# A minibinder against a gp53-like tail fiber domain

The target was a putative tail fiber protein gp53-like C-terminal domain-containing protein from Methylobacteriaceae.

Target sequence: MATRRPLVANSGRADEISASDVLAPATLGYSSGSNANGTWWKAPDGIIEQFGTVTLTNGTVTVTFPIAFPNACFHVDPVPVSVSAVGTSVSAWLNAVPSKTNATINGRSFTTVLGVLNIGLGSFDLKWHAIGN

Starting binder sequence: SNKKDKEILELFLKASKKLEEKIDKYSDDDLREILTVFKDDNPPSDDLFKDFDMENASREELKEVIEKYYEEMIEAFKQ

Predicted structure:
Amino acid sequence: MATRRPLVANSGRADEISASDVLAPATLGYSSGSNANGTWWKAPDGIIEQFGTVTLTNGTVTVTFPIAFPNACFHVDPVPVSVSAVGTSVSAWLNAVPSKTNATINGRSFTTVLGVLNIGLGSFDLKWHAIGN
Amino acid sequence: SNKKDKEILELFLKASKKLEEKIDKYSDDDLREILTVFKDDNPPSDDLFKDFDMENASREELKEVIEKYYEEMIEAFKQ
């Protein structure tokens, strides 16, 4: 099968691409997928973005990426999406530099009662987003 | 990196010290309210609160549970 490239329209030739034609993302080098761990997509330059939701309990959770990054995970953003109790604030952050396959996220809850600060291990849902190559 | 975890541990230690220094200013019912928050904030194990009769506990028992709670949480934050 011969690969066709888009012809320059100003050259006056009949092009293989008409107004009704759509280039498939895979022809441009895009790919994507999903599984139990979440959703991913890959740009032609090799950048991969991955997304998911996890529940953090007892102050930590390890997120397994839908696919392994071939070279490196650059960053993971953990965002809490629910809070467990009235008057409680929660926070989440990366415990360590992510690996190609996973990231560990810590979380804590913060509650004040009668002038006493308590810091709990935290239990809440997170949305996460990872980027790498 | 454990920089955030270290900062959280240090903040928790300061909070525990402040409560220890001012504990005589709290009534028994104040201590019960504080312990209710500790119980509700997802402690590392259920053992400390599972069979604890908070409503009928003496002041000494309330203080002892507070001390044990801090010991358990400090150990949990180190991990």
């Amino acid at each position: 099968m011969a690969t066709r490239r888009p012809l320059v329209a100003n050259s006056g030739r009949a092009d293989e691409i008409s107004a009704s034609d759509v280039l498939a993302p895979a022809t441009l080098g895009y790919s994507s997928g999903s599984n139990a761990n979440g959703t991913w997509w890959k740009a032609p330059d090799g950048i991969i973005e991955q997304f998911g939701t996890v529940t953090l309990t007892n102050g930590t959770v390890t997120v397994t990426f839908p696919i392994a990054f071939p070279n490196a995970c650059f960053h993971v953003d953990p965002v809490p999406v629910s809070v467990s109790a009235v008057g409680t604030s929660v926070s989440a952050w990366l415990n360590a530099v992510p690996s190609k396959t996973n990231a560990t996220i810590n979380g804590r809850s913060f509650t004040t009662v009668l002038g006493v600060l308590n810091i709990g291990l935290g239990s809440f849902d997170l949305k996460w987003h990872a980027i790498g190559n | 990196s454990n920089k955030k975890d270290k900062e959280i541990l240090e903040l928790f230690l300061k909070a525990s010290k402040k409560l220890e220094e001012k504990i005589d200013k709290y009534s028994d019912d104040d201590l019960r309210e504080i312990l209710t928050v500790f119980k509700d904030d997802n402690p590392p194990s259920d053992d400390l609160f599972k069979d604890f009769d908070m409503e009928n506990a003496s002041r000494e028992e309330l203080k002892e549970v507070i001390e044990k709670y801090y010991e358990e949480m400090i150990e949990a934050f180190k991990q």

All structures and binding effects described here were computed rather than measured.

## Step 1: Phe12Tyr

Phe12, in the binder's first helix, rested against target Ile119. Mutating it to tyrosine was predicted to weaken binding. Tyr12 kept that contact and hydrogen-bonded to target Asn118, but binder Asp5 lost its hydrogen bonds to target Trp93 and Asn106. Accommodating the hydroxyl may have shifted the helix.

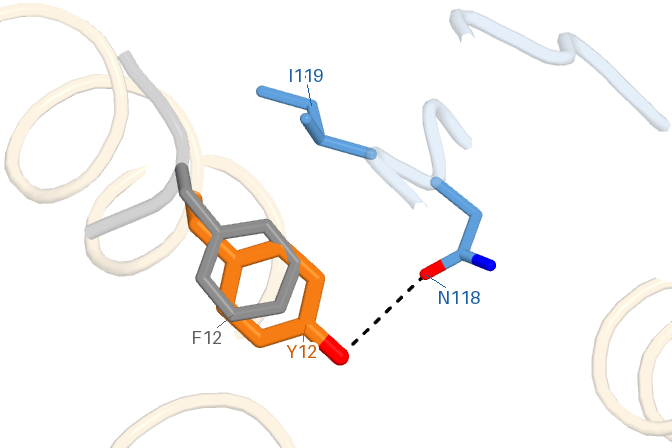
Phe12Tyr beside target Asn118 and Ile119, with the old side chain gray, the new one orange and target residues blue. Throughout, dashed lines are the polar contacts of just the one model drawn; the text goes by what most predictions agree on, which may be fewer bonds.

## Step 2: Tyr26Met/Asp41His/Pro44Phe

Tyr26, in a binder loop, hydrogen-bonded to the target's Leu114 backbone and touched Val116. Asp41, in helix 2, hydrogen-bonded to target Thr111 and Asn118, and loop residue Pro44 lay against target Leu121.

The variant was predicted to engage the target far less strongly than the current lead, still the starting design. It could not be placed reliably, so the loss could not be traced to any one mutation.

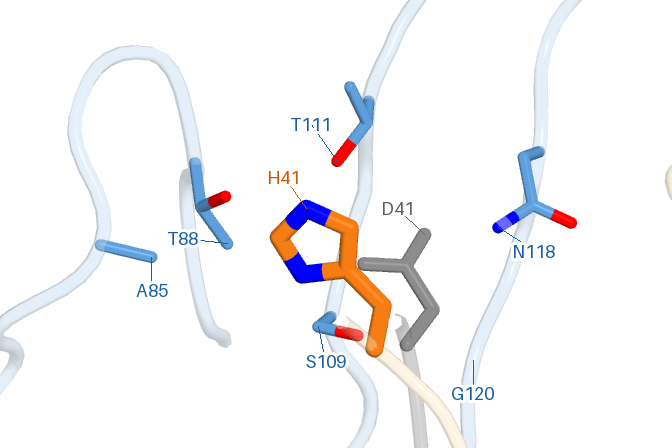
Asp41His with target Ala85, Thr88, Ser109, Thr111, Asn118 and Gly120.

## Step 3: Lys4Ile/Val37Phe/Asp41Leu

In helix 1, binder Lys4 leaned on target Trp93. In helix 2, Val37 met target Thr111 and Val113, a turn from Asp41 and its hydrogen bonds.

The prediction marked this combination as strongly affinity-reducing, and no dependable complex emerged. Leucine cannot replace aspartate's hydrogen bonds, and phenylalanine may have crowded the valine site, though neither explanation was isolated.

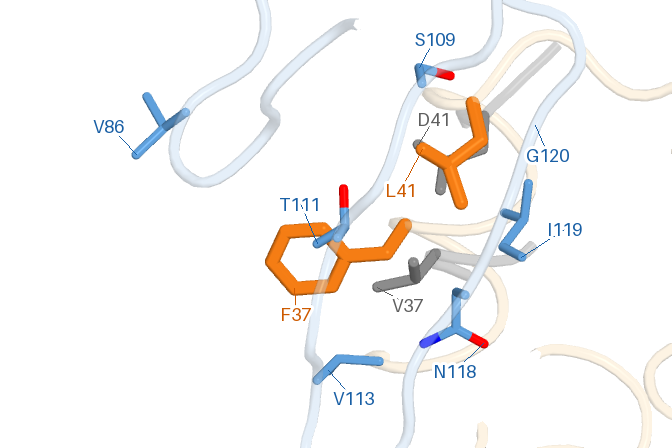
Val37Phe and Asp41Leu near target Thr111, Val113 and Asn118.

## Step 4: Phe12Tyr/Leu19Val/Pro44Gly

Binder Phe12, Leu19 (also in helix 1) and Pro44 touched target Ile119, Val116 and Leu121, respectively. Together, these mutations were predicted to weaken binding greatly.

Tyr12 hydrogen-bonded to the Ile119 backbone and Val19 still reached Val116, but Gly44 only grazed target Asn58. Helix 1 lost contacts with target Trp93, Phe110 and Leu117. A smaller side chain at 19 and a more flexible loop may have compounded the tyrosine's cost.

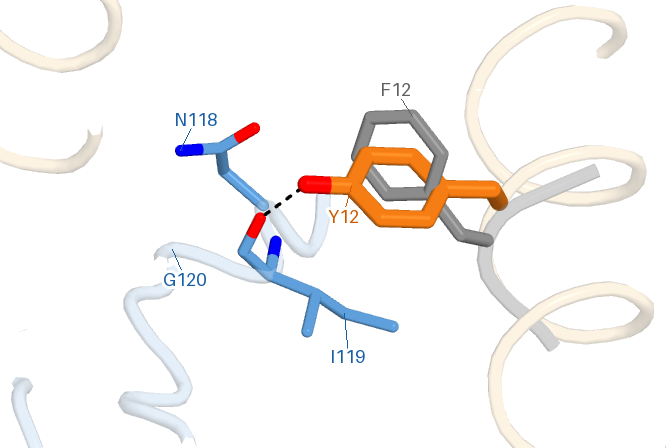
Phe12Tyr with target Asn118, Ile119 and Gly120.

## Step 5: Phe12Tyr/Ala15Leu/Asp41Lys

Binder Ala15 sat against target Leu117, a turn beyond Phe12 on Ile119, while Asp41 bonded to target Thr111 and Asn118. The modelled variant held the target less strongly than the current lead.

Leu15 reached both Leu117 and Ile119, and Tyr12 stayed on Ile119. Lys41 touched Thr111 without hydrogen-bonding. That loss and the tyrosine could each explain the decline, leaving the leucine's own effect unknown.

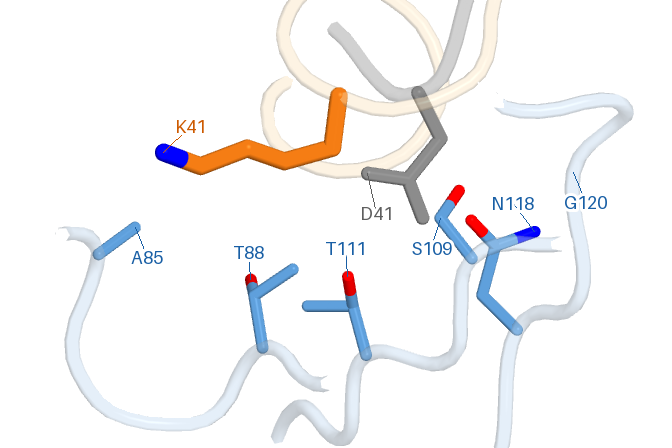
Asp41Lys among target Ser109, Thr111, Asn118 and Gly120.

## Step 6: Ser1Tyr/Asp41Glu/Asn42Asp

Binder Ser1 brushed target Asn95, and loop residue Asn42 brushed target Leu121 and Ser123, next to Asp41's bonds with Thr111 and Asn118. This set came out roughly affinity-neutral in the prediction.

Tyr1 found no stable partner and Asp42 remained peripheral. Glu41 hydrogen-bonded to target Ser109 and Thr111, suggesting that a longer carboxylate could still satisfy this polar patch. The mutations were not kept.

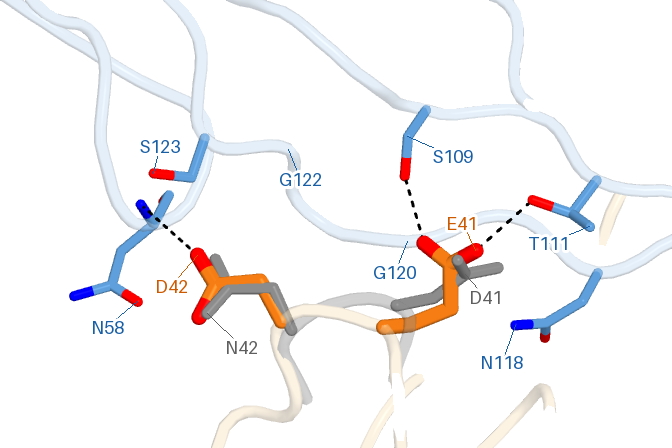
Asp41Glu and Asn42Asp near target Ser109, Thr111, Asn118 and Ser123.

## Step 7: Asp41Val

Here binder Asp41, the partner of target Thr111 and Asn118, was changed alone. Valine was predicted to weaken binding.

Val41 touched Thr111 but could form neither hydrogen bond, and helix 3 lost contacts with target Arg108 and Gly120. Extra nonpolar contacts from binder Ile34 and Phe38 did not compensate. The target's hydroxyl and amide probably needed a hydrogen-bond acceptor opposite them.

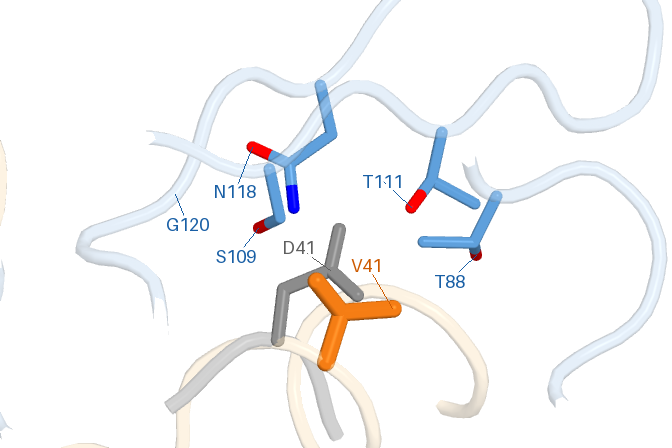
Asp41Val facing target Ser109, Thr111 and Asn118.

## Step 8: Pro44Ala

Binder Pro44 lay against target Leu121, in the loop after helix 2. The alanine variant was predicted to engage the target more strongly, and it became the current lead.

Ala44 hardly reached Leu121, but binder Asn42 now hydrogen-bonded to the target's Ile119 backbone. Removing the proline ring perhaps let the loop settle against that strand. Binder Ile34 and Phe38 also gained contacts, although the same ones had appeared in less favored variants.

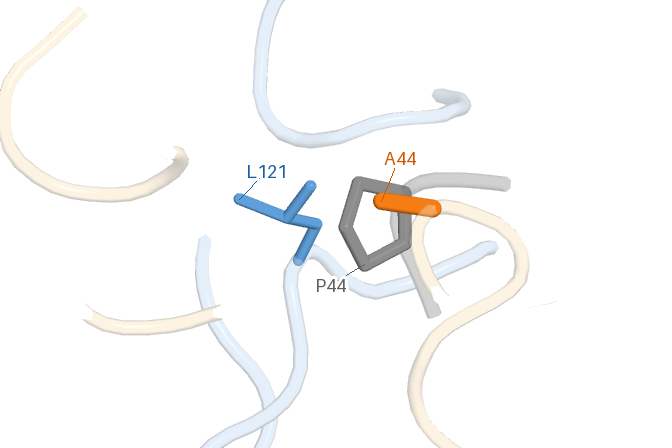
Pro44Ala beside target Leu121.

## Step 9: Ile8Val/Asp30Glu/Ile66Ala

Binder Ile8, in helix 1, nestled among target Trp93, Arg108 and Ile119. Asp30, in helix 2, touched target Leu114, and Ile66, in helix 3, had no persistent target contact. The computed effect on affinity was about neutral.

Val8 kept isoleucine's partners and added target Phe110, Glu30 stayed on Leu114, and Ala66 remained off the interface. The contacting side chains had changed conservatively, which probably explained the tolerance. The lead was unchanged.

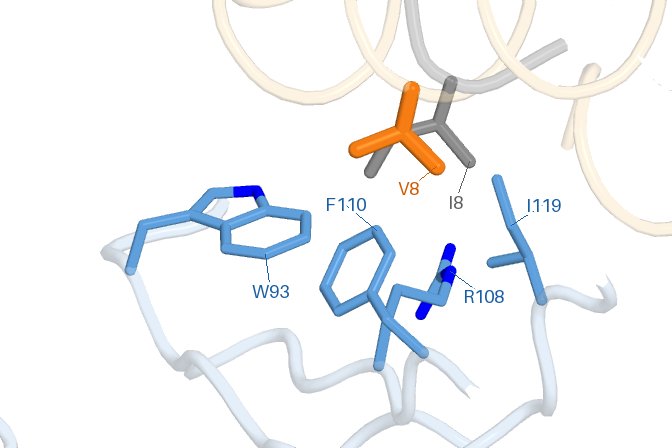
Ile8Val among target Trp93, Arg108, Phe110 and Ile119.

## Step 10: Phe12Val

This step placed a smaller hydrophobic residue where binder Phe12 met target Ile119. The mutation was predicted to weaken binding.

Val12 still touched Ile119, but binder Ile8 no longer did, and Asn42 lost its bond to that residue's backbone. With tyrosine also disfavored, the site seemed to prefer a large ring without a polar tip.

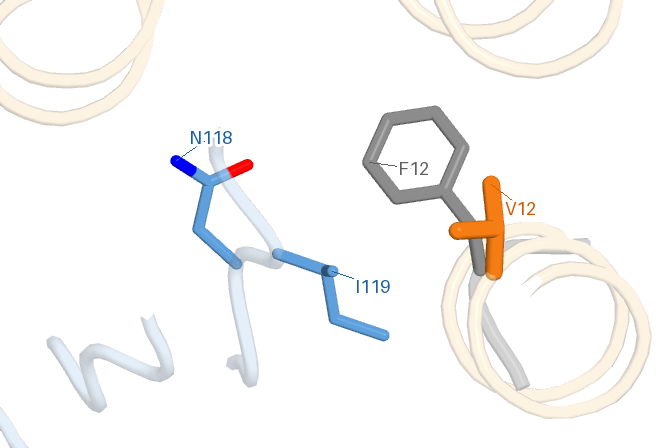
Phe12Val with target Asn118 and Ile119.

## Step 11: Ile8Val/Asp28Thr/Ala76Val

Binder Ile8 contacted target Trp93, Arg108 and Ile119. Neither Asp28 in helix 2 nor Ala76 in helix 3 touched the target consistently in the current lead. In the model, this variant bound more strongly, and all three mutations were carried forward.

Val8 retained the same partners, Thr28 stayed off the interface, and Val76 reached target Leu121. That added hydrophobic contact was a plausible source of the gain, but it was not tested alone.

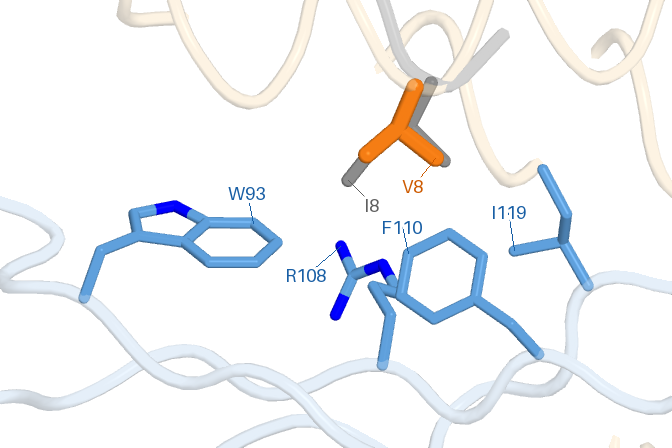
Ile8Val with target Trp93, Arg108, Phe110 and Ile119.

## Step 12: Asp30Glu

Binder Asp30 rested against Leu114 in a target loop. On its own, glutamate was essentially affinity-neutral in the prediction and was not adopted.

Glu30 kept the contact, while binder Tyr26 lost its packing against the same leucine. A leucine side chain offers a carboxylate no polar partner, so the extra reach probably had little to gain.

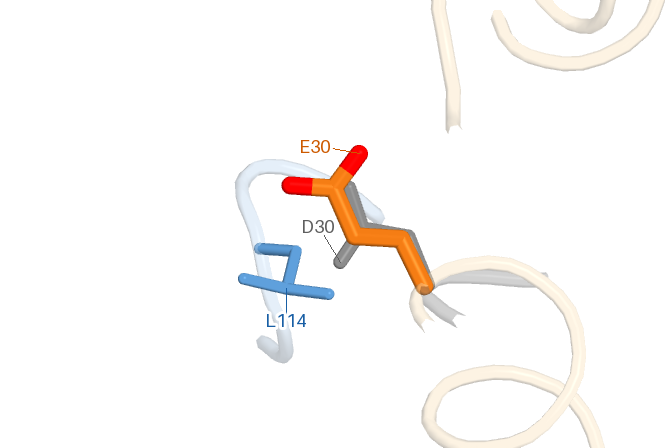
Asp30Glu next to target Leu114.

## Step 13: Asp5Gly/Phe12Arg/Phe38Tyr

Binder Asp5, in helix 1, hydrogen-bonded to target Trp93 and Asn106 and formed a salt bridge with Arg108. Phe12 covered target Ile119, and Phe38, in helix 2, lay against target Val116 and Asn118.

These mutations were predicted to weaken binding severely, leaving no trustworthy binding mode. Deleting the carboxylate, putting a charge against Ile119 and adding a hydroxyl at 38 could each have contributed.

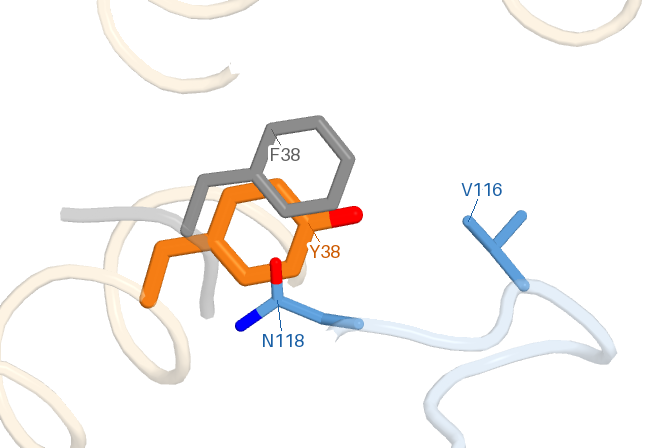
Phe38Tyr beside target Val116 and Asn118.

## Step 14: Ser45Ala

Ser45, in the binder loop after helix 2, made no lasting contact with the target. The alanine variant was predicted to bind about as strongly as the current lead. Ala45 was equally uninvolved, which likely explained the indifference, and serine stayed.

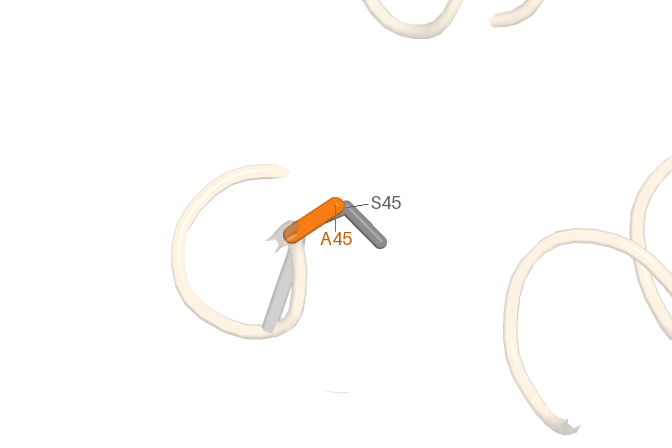
Ser45Ala, with no target residue close enough to be drawn.

## Step 15: Val37Ala/Tyr70Pro/Val76Ala

Binder Val37 met target Thr111 and Val113. In helix 3, Tyr70 skimmed target Val116 and Val76 touched target Leu121. The computed effect was a large drop in affinity, with no reliable placement on the target.

Both alanines removed hydrophobic surface, though earlier leads had tolerated Ala76. Proline, lacking a backbone amide hydrogen, may have broken helix 3, but the individual effects could not be separated.

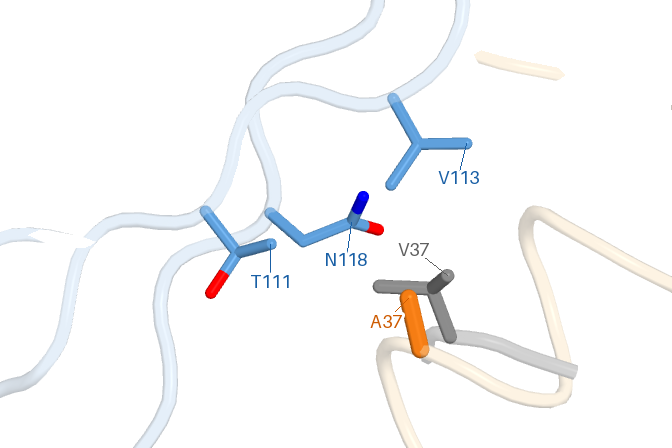
Val37Ala with target Thr111, Val113 and Asn118.

## Step 16: Glu33Asp

Binder Glu33, in helix 2, lay across target Val113 and Leu114. Shortening it was predicted to leave binding much as it was, so glutamate remained.

Asp33 only grazed those residues, and binder Asn2 lost a hydrogen bond to the target's Leu94 backbone. Neither interaction appeared to contribute much.

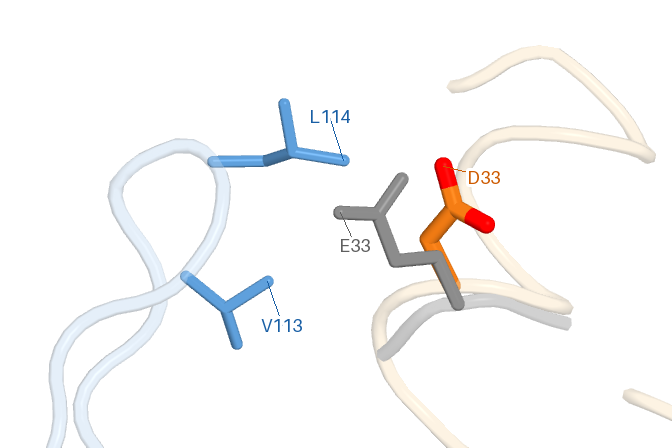
Glu33Asp beside target Val113 and Leu114.

## Step 17: Tyr26Ile

Binder Tyr26 hydrogen-bonded to the target's Leu114 backbone and leaned on Leu114 and Val116. The isoleucine variant engaged the target about as strongly as the current lead in the model, and was not kept.

Ile26 made no steady contact, and binder Glu33 slipped off target Val113. The contacts did not explain why these losses cost so little.

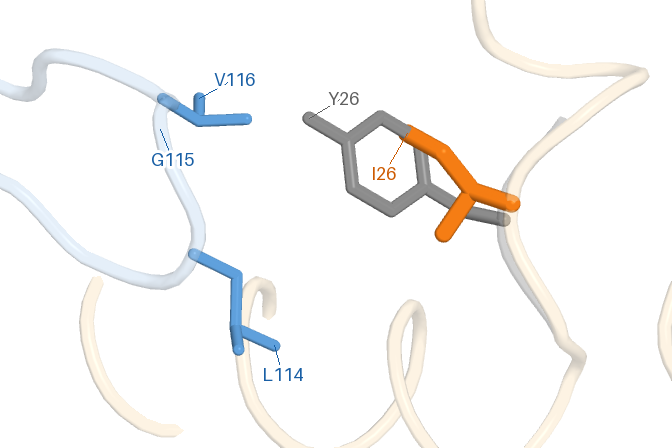
Tyr26Ile near target Leu114, Gly115 and Val116.

## Step 18: Leu13Lys/Leu19Phe/Glu20Met

In binder helix 1, Leu19 touched target Val116, while Leu13 and Glu20 had no regular target partners. The prediction marked the combination as affinity-enhancing, and it became the current lead.

Phe19 stayed on Val116, and Lys13 and Met20 remained off the interface. Some packing elsewhere was lost, so the contacts gave no clear explanation. The larger ring may have covered Val116 better, or the other mutations may have helped the helix itself.

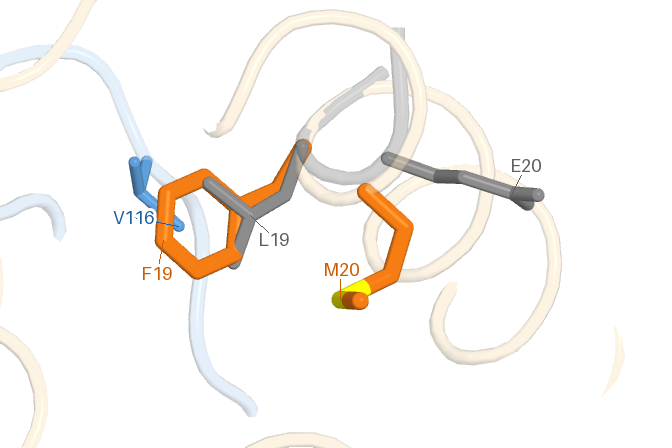
Leu19Phe and Glu20Met with target Val116.

## The final design

The best design carried Ile8Val/Leu13Lys/Leu19Phe/Glu20Met/Asp28Thr/Pro44Ala/Ala76Val, from steps 8, 11 and 18. It was predicted to bind far better than the starting design, with a confidently modelled interface.

Final binder sequence: SNKKDKEVLELFKKASKKFMEKIDKYSTDDLREILTVFKDDNPASDDLFKDFDMENASREELKEVIEKYYEEMIEVFKQ

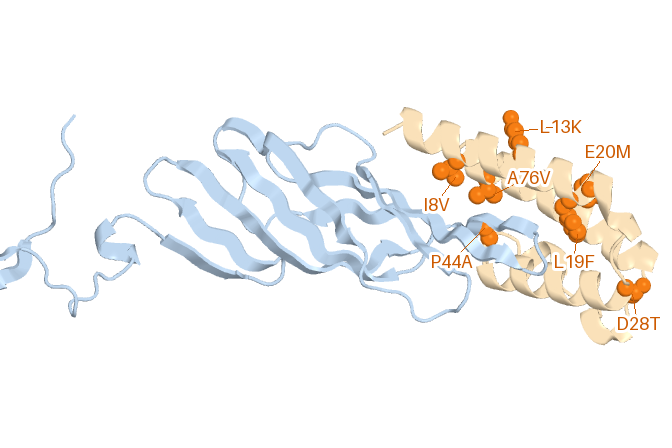
The final complex, with the target pale blue, the binder pale orange and side chains that differ from the start as orange spheres.

## What this target wants from a binder

The predictions favored nonpolar cover over the target's strand residues Val113, Val116, Leu117, Ile119 and Leu121. Binder Val8, Leu11, Phe12, Ala15 and Phe19 supplied it from helix 1, Ile34, Val37 and Phe38 from helix 2, and Val76 and Phe77 from helix 3. Phenylalanine was preferred at 12, and valine or isoleucine suited 8. Phe19 and Val76 were supported only in combination with other mutations.

Among polar contacts, the predictions favored a carboxylate at binder position 41, facing target Thr111 and Asn118. Alanine at 44 was preferred to proline, perhaps because it let Asn42 reach the target's backbone. Every lead also retained binder Asp5 against target Trp93 and Asn106, and binder Tyr69 against target Asn118, though neither was mutated alone.

Binder positions 26, 30 and 33, around the target's Leu114 loop, tolerated the single mutations tried, as did position 45. The predictions argued against shrinking Phe12, making it more polar, or giving up the hydrogen bonds at 41. With less certainty, they also disfavored glycine at 5 or 44, a large size change at 37, and proline within helix 3.